Q: What is the starting design, and how does it sit?

A: It is a 64-residue minibinder against a transcriptional repressor from a candidate division WOR-3 bacterium.

Target: MITDLDRIKEMLQKAKIKPTYLRMRLLKYLLEKKNHPTGKMIYQVLKKELPTISLTSIYNNLELFAEKGLVKIILLDPKEIRFDGEKGHHHFFCEKCRKIIDLPIDCSLIKKKKIYGHLIKDWDGYFFGICKDCQND

Starting binder: SREERLREIREDYAFLFRFYGQKHRKARRRFERDPGDPRREEKYQYYADFLPALKRSYRRLMAQ

Backbone model:
């Protein structure tokens, strides 16, 4: 019950971020929803609970989280800025509905420490197209 | 409608251009005050790369 917020508080403290209620609710949303939201989508949900928050405060905290390594900013050219609380995934972006879908692709090259002599410290995979739901419209 | 979608995209991107524009200007000033700091250089380049990508995203969405 309150244990989820206690764990989130510890995550913020480990990242040396003061665990304000807004910051805890913001991180909780990202970890639970897994819907790759824009800052505006998060704002619209959290404003209902915290009516005095601003869109600017949401984006400031998201950028702080990204700086401290708690979230990853997905900059999809030419798409949108999206935020992901999980790392090391293949992502599919639907150009019609704008959804991001995680793809469980198992690629042997991703498991290698070095590829063509280059040391791999981190990776992201991106695909673009029309999702299966949008192909029938 | 298409007009409503384009209006929402325009409004959303007006905020994003202002927000990330301010971040870029701040990072630029900090880098210029201490150009030898690799953290400041990395942060400046990070936001400098943001704005062209954001502009391309805007143009593509407005063309749909």
């Amino acid at each position: 019950m309150i244990t989820d917020l206690d764990r989130i508080k510890e995550m913020l403290q480990k990242a040396k971020i003061k665990p304000t209620y807004l910051r805890m609710r913001l991180l909780k949303y990202l970890l639970e929803k897994k819907n790759h939201p824009t800052g505006k989508m998060i704002y619209q949900v959290l404003k209902k609970e915290l009516p005095t928050i601003s869109l600017t405060s949401i984006y400031n905290n998201l950028e702080l989280f990204a700086e401290k390594g708690l979230v990853k900013i997905i900059l999809l050219d030419p798409k949108e800025i999206r935020f992901d609380g999980e790392k090391g995934h293949h992502h599919f972006f639907c150009e019609k509905c704008r959804k991001i879908i995680d793809l469980p692709i198992d690629c042997s090259l991703i498991k290698k420490k070095k590829i063509y002599g280059h040391l791999i410290k981190d990776w992201d995979g991106y695909f673009f197209g029309i999702c299966k739901d949008c192909q029938n419209d | 409608s298409r007009e409503e979608r384009l209006r929402e995209i325009r409004e959303d991107y007006a905020f994003l251009f202002r927000f990330y524009g301010q971040k870029h200007r701040k990072a630029r000033r900090r880098f210029e005050r201490d150009p030898g700091d690799p953290r400041r250089e990395e942060k400046y380049q990070y936001y400098a790369d943001f704005l062209p990508a954001l502009k391309r995203s805007y143009r593509r969405l407005m063309a749909q």

Structures are computed, not measured, as is every verdict on whether binding rises, falls or holds. The binder's first helix lays Phe15, Leu16, Phe19 and Tyr20 against a target helix bearing Tyr59 and Glu63. Its second helix reaches the target's loop from Leu75 to Ile81. Each step alters the incumbent, the best binder so far.

Q: Assume Y46H/Y47F were introduced. Is binding predicted to drop?

A: No, it's predicted to rise, and this becomes the incumbent. On the second helix, Tyr46 only grazes the target's Glu63 and Ile73, whereas His46 hydrogen-bonds to Glu63. Phe47 gives up tyrosine's bond to that glutamate and rests against it. The pair may simply arrange polar and nonpolar groups better.

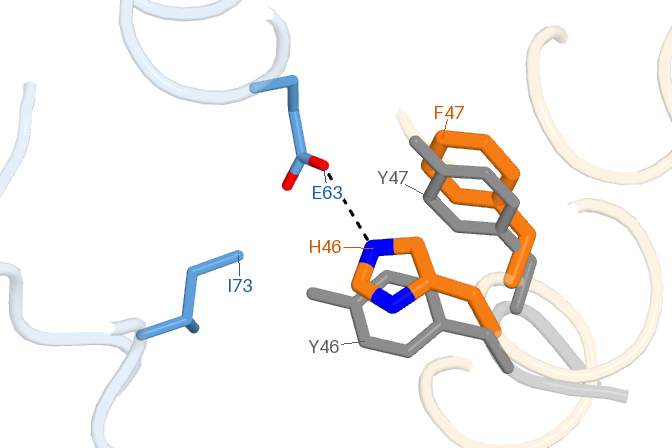
Y46H/Y47F beside the target's Glu63 and Ile73, with old side chains gray, new ones orange and target residues blue. Dashes in these pictures mark polar contacts in a single prediction; the description keeps to bonds found in a majority of the models.

Q: Would Y20R/K23N be expected to raise or lower binding?

A: Lower it sharply, most likely. Tyr20 touches the target's Tyr59 and Ile81 and hydrogen-bonds to Glu63, while Lys23 bonds to the target's Asn60. The variant has no reliable pose, so its contacts are unknown.

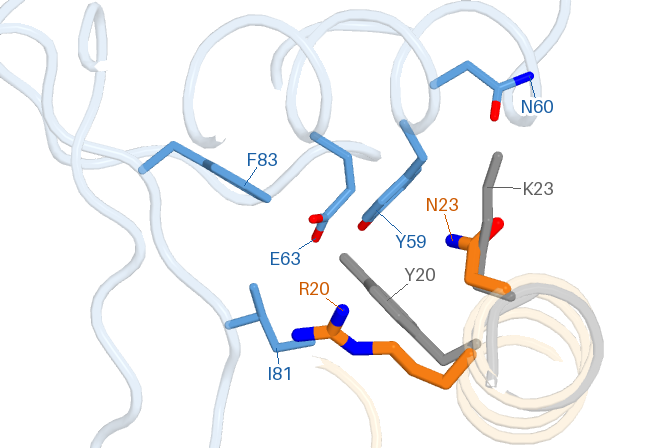
Y20R/K23N laid onto the earlier pose, near the target's Tyr59, Asn60, Glu63 and Ile81.

Q: Does S57G leave predicted binding unchanged?

A: Yes, roughly, so the incumbent stays. Glycine cannot make Ser57's hydrogen bond to the backbone of the target's Lys79, and Arg60's salt bridge to the target's Asp77 also goes. Neither seems essential.

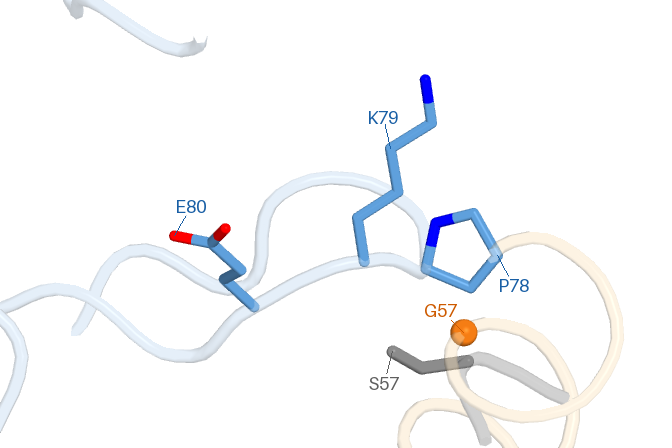
S57G beside the target's Pro78, Lys79 and Glu80.

Q: Suppose H46V/R60Y. Is binding predicted to drop?

A: Yes, it is. Valine cannot replace His46's bond to the target's Glu63, and Tyr60 trades the salt bridge to Asp77 for contact with the target's Pro78 and Lys79. Binder residues Tyr13, Tyr20 and Phe47 also lose contacts. Since losing that bridge was tolerated before, position 46 is the likelier cause.

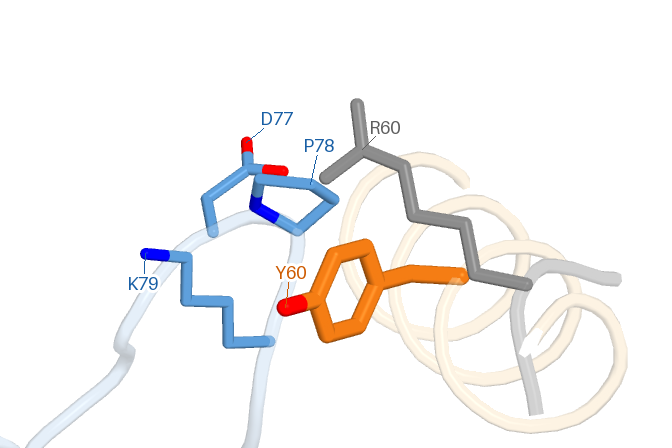
R60Y beside the target's Asp77, Pro78 and Lys79.

Q: Relative to the incumbent, would F19M/F47N be expected to raise or lower binding?

A: Lower it greatly, most likely, with no dependable pose. Phe19 spans the target's Thr56, Tyr59, Asn60 and Glu63, and Phe47 also leans on Glu63. Flexible methionine and small, polar asparagine probably cannot replace those broad rings.

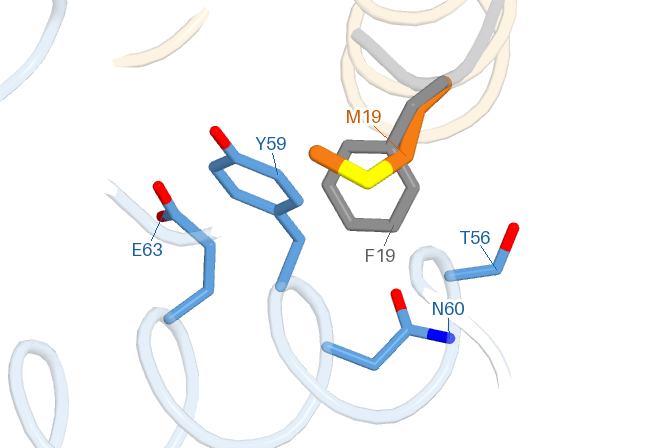
F19M near the target's Thr56, Tyr59, Asn60 and Glu63.

Q: Does F50V/L61D leave computed binding unchanged?

A: Yes, it is predicted to stay about level, and the pair is not kept. Phe50 covers the target's Ile73, Leu75 and Ile81, while valine reaches only Leu75. Asp61 replaces a loosely placed leucine and forms a salt bridge with the target's Lys79. Loss and gain may cancel.

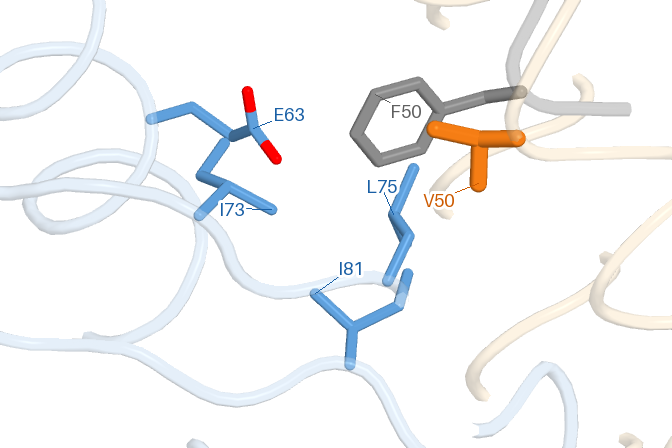
F50V near the target's Ile73, Leu75 and Ile81.

Q: Assume L16T/F19L were introduced. Is binding predicted to drop?

A: Yes, steeply, and no trustworthy pose emerges. Leu16 and Phe19 both press on the target's Tyr59, so shrinking both plausibly strips away too much hydrophobic cover.

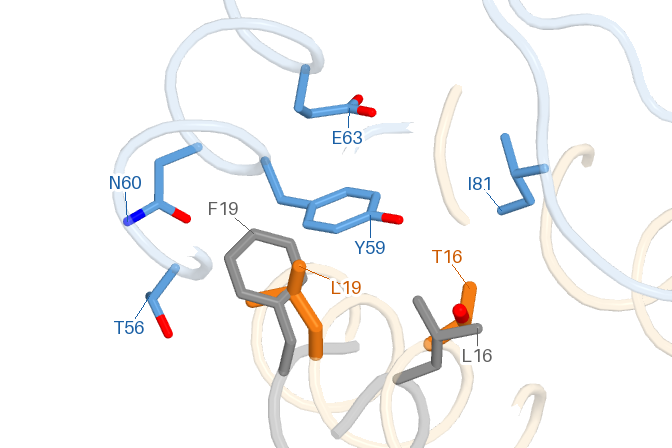
L16T/F19L near the target's Thr56, Tyr59, Asn60 and Glu63.

Q: Would L16A/K43M be expected to raise or lower binding?

A: Lower it by a lot, most likely, again without a settled pose. Alanine is probably too short to reach the target's Tyr59 as Leu16 does, and methionine lacks the charge for Lys43's salt bridge to the target's Glu67. Either could be responsible.

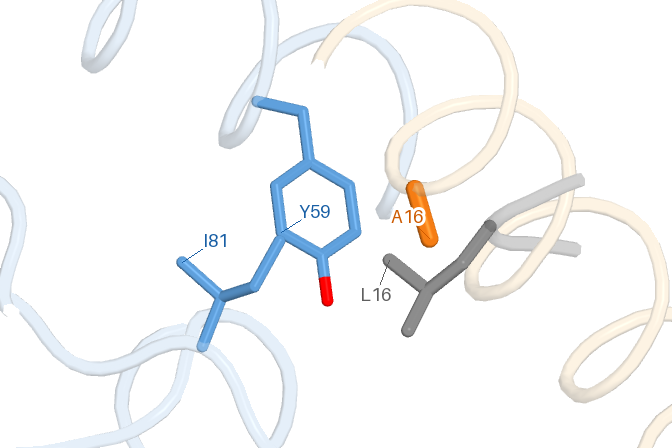
L16A near the target's Tyr59 and Ile81.

Q: Does F19L alone leave modelled binding unchanged?

A: No, predicted binding goes down. Leucine keeps the target's Tyr59 but loses Thr56, Asn60 and Glu63, and the binder's Arg60 bridge lapses. Hydrophobicity without the ring's breadth seems insufficient. The fall is milder than with L16T added, suggesting Leu16 matters too.

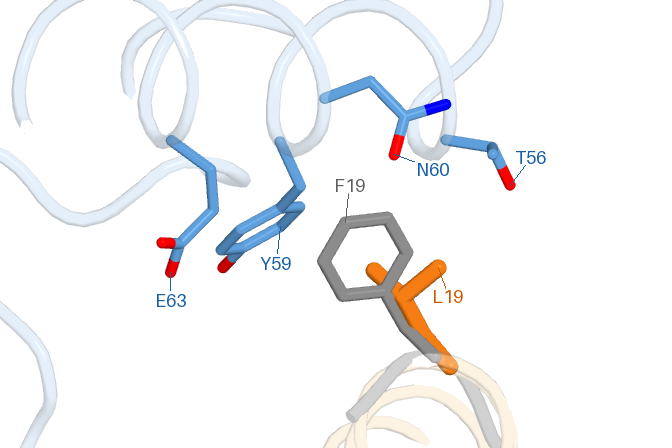
F19L beside the target's Thr56, Tyr59, Asn60 and Glu63.

Q: Suppose S57N/L61A. Is binding predicted to drop?

A: No, it's predicted to rise, giving a new incumbent. Where serine bonded to the backbone of the target's Lys79, Asn57 bonds to that of Leu75 and touches Pro78. Ala61 nestles against the target's Pro78 and Lys79, where leucine made little contact. The binder's Tyr13 shifts its bond from the target's Lys79 backbone to Pro78, and Ile9 meets Lys79, though Asp12 and Tyr20 lose some packing. Together the changes appear to reseat the loop.

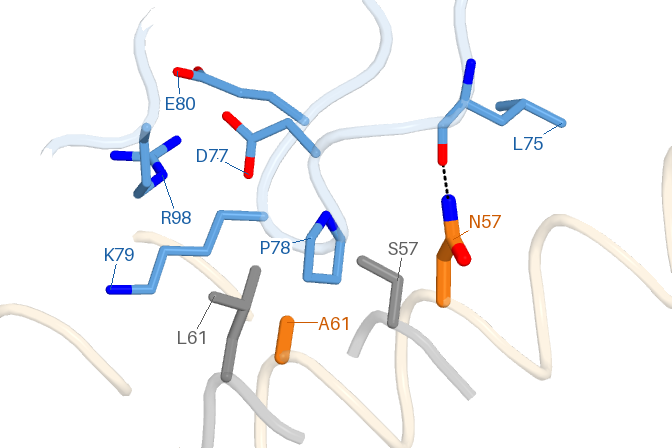
S57N/L61A beside the target's Leu75, Asp77, Pro78 and Lys79.

Q: Relative to this incumbent, would D12Q/Y20R be expected to raise or lower binding?

A: Lower it heavily, most likely, leaving no credible pose. Glutamine lacks the charge for Asp12's salt bridge to the target's Lys40. Arginine might pair with the target's Glu63, but is a poor substitute for Tyr20's ring against Ile81. Both Y20R variants fare badly, which implicates that change without isolating it.

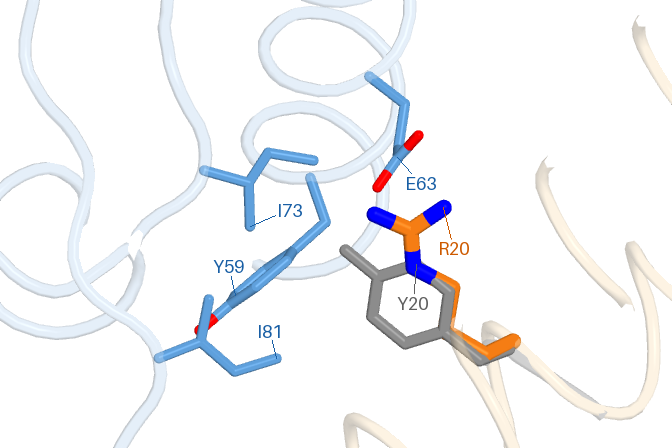
Y20R laid onto the earlier pose, near the target's Tyr59, Glu63 and Ile81.

Q: Is D12N expected to leave binding unchanged?

A: No, predicted binding goes up, and the change is kept. On the first helix, Asp12 pairs with the target's Lys40 but also sits near its negative Glu80. Neutral, similarly sized asparagine hydrogen-bonds to both. Relieving the repulsion apparently outweighs losing the salt bridge.

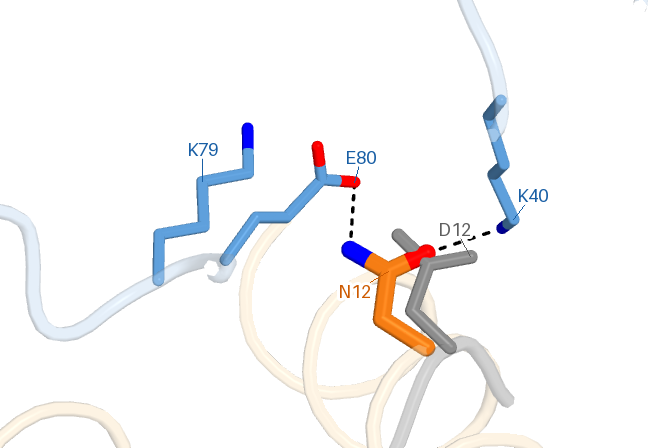
D12N beside the target's Lys40, Lys79 and Glu80.

Q: Assume F15L/H46N were introduced. Is binding predicted to drop?

A: Yes, markedly. Leu15 retains the target's Leu55 and Tyr59 but misses Thr56, which phenylalanine reached. Asn46 fails to hold the target's Glu63 as histidine did. The binder's Tyr20 and Phe50 also lose packing, and a new bond from Asn57 to the target's Asp77 backbone evidently cannot compensate.

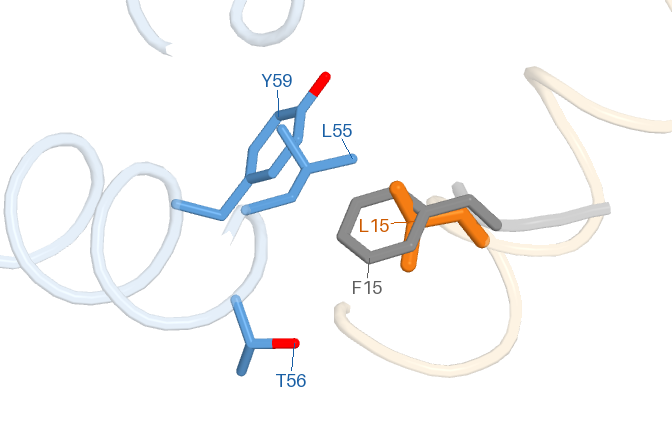
F15L beside the target's Leu55, Thr56 and Tyr59.

Q: Would F19I be expected to raise or lower binding?

A: Lower it severely, most likely. Of Phe19's target partners, isoleucine keeps only Thr56, losing even Tyr59. The binder's Lys23 and Lys43 gain some packing, but a compact, branched side chain seems unable to span this patch.

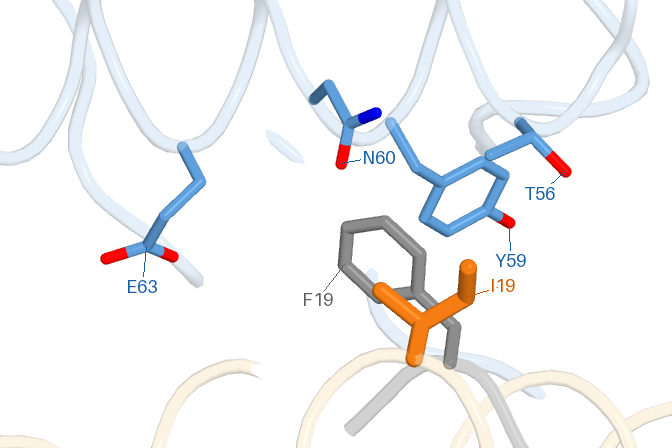
F19I beside the target's Thr56, Tyr59, Asn60 and Glu63.

Q: Does I9V/F50M leave predicted binding unchanged?

A: No, computed binding goes up, and this becomes the incumbent. Val9 touches the target's Lys79 as isoleucine did. Met50 keeps the target's Leu75 but gives up Phe50's hold on Ile73 and Ile81. The contacts don't explain the gain.

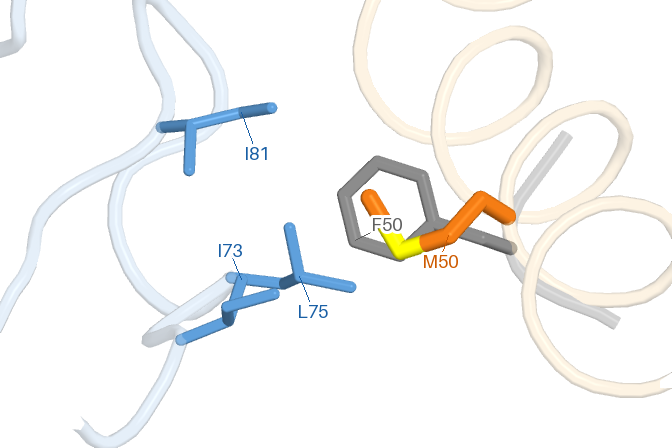
F50M near the target's Ile73, Leu75 and Ile81.

Q: Suppose E8Y/A61L. Is binding predicted to drop?

A: Yes, by a wide margin. Tyr8 exchanges Glu8's salt bridge with the target's Lys79 for a hydrogen bond to Glu80. Leu61 touches the target's Pro78 and Lys79, as alanine did. However, the binder's Asn12 and Tyr13 lose packing and Asn57 loses its backbone bond, so the added bulk may displace the loop.

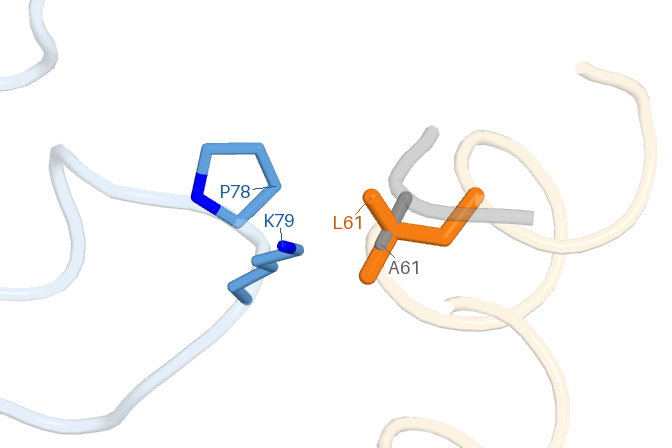
A61L beside the target's Pro78 and Lys79.

Q: Would Y13F/H46R be expected to raise or lower binding?

A: Lower it, most likely. Phe13 still touches the target's Lys79 but lacks the hydroxyl that bonded to Pro78's backbone. Arg46 turns histidine's hydrogen bond with the target's Glu63 into a salt bridge, while the binder's Met50 gains packing and Asn12 loses some. The new charge pair seems not to repay the losses.

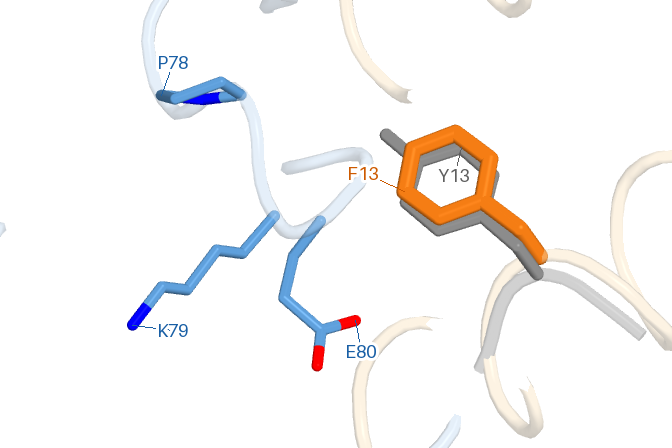
Y13F beside the target's Pro78, Lys79 and Glu80.

Q: Which design comes out best?

A: The one carrying I9V/D12N/Y46H/Y47F/F50M/S57N/L61A. It is predicted to bind far better than the start, with a confidently modelled interface.

Final binder: SREERLREVRENYAFLFRFYGQKHRKARRRFERDPGDPRREEKYQHFADMLPALKRNYRRAMAQ

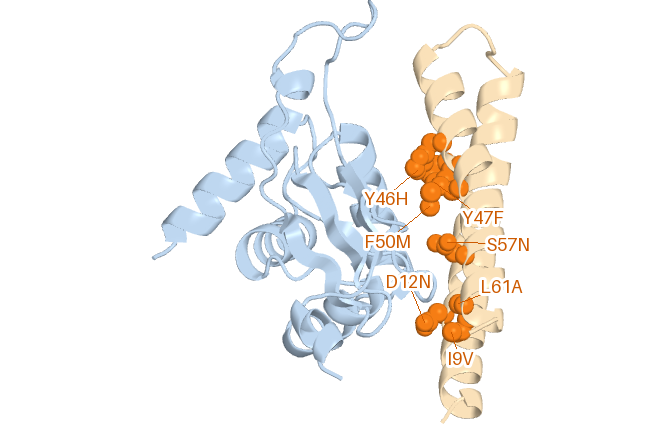
The final complex, with the target pale blue, the binder pale orange and side chains that differ from the start as orange spheres.

Q: What does this target want from a binder?

A: The predictions favor broad hydrophobic cover around the target's Tyr59, from the binder's Phe15, Leu16 and above all Phe19, where leucine and isoleucine each fall short alone. Around the target's Glu63 they favor the binder's Tyr20 and His46 as hydrogen-bond donors with Phe47 alongside, and keep Lys23 and Lys43 facing the target's Asn60 and Glu67. That evidence comes from paired changes.

At the target's loop, they favor neutral Asn12 near Glu80, backbone bonds from Tyr13 and Asn57, Glu8 opposite Lys79, and a small Ala61. Binder position 50 is more forgiving, with Met50 and Val9 favored as a pair.

They disfavor shrinking the first helix's central hydrophobic residues, a negative charge at binder position 12 and, less certainly, arginine at 20, replacing His46, or extra bulk against the loop.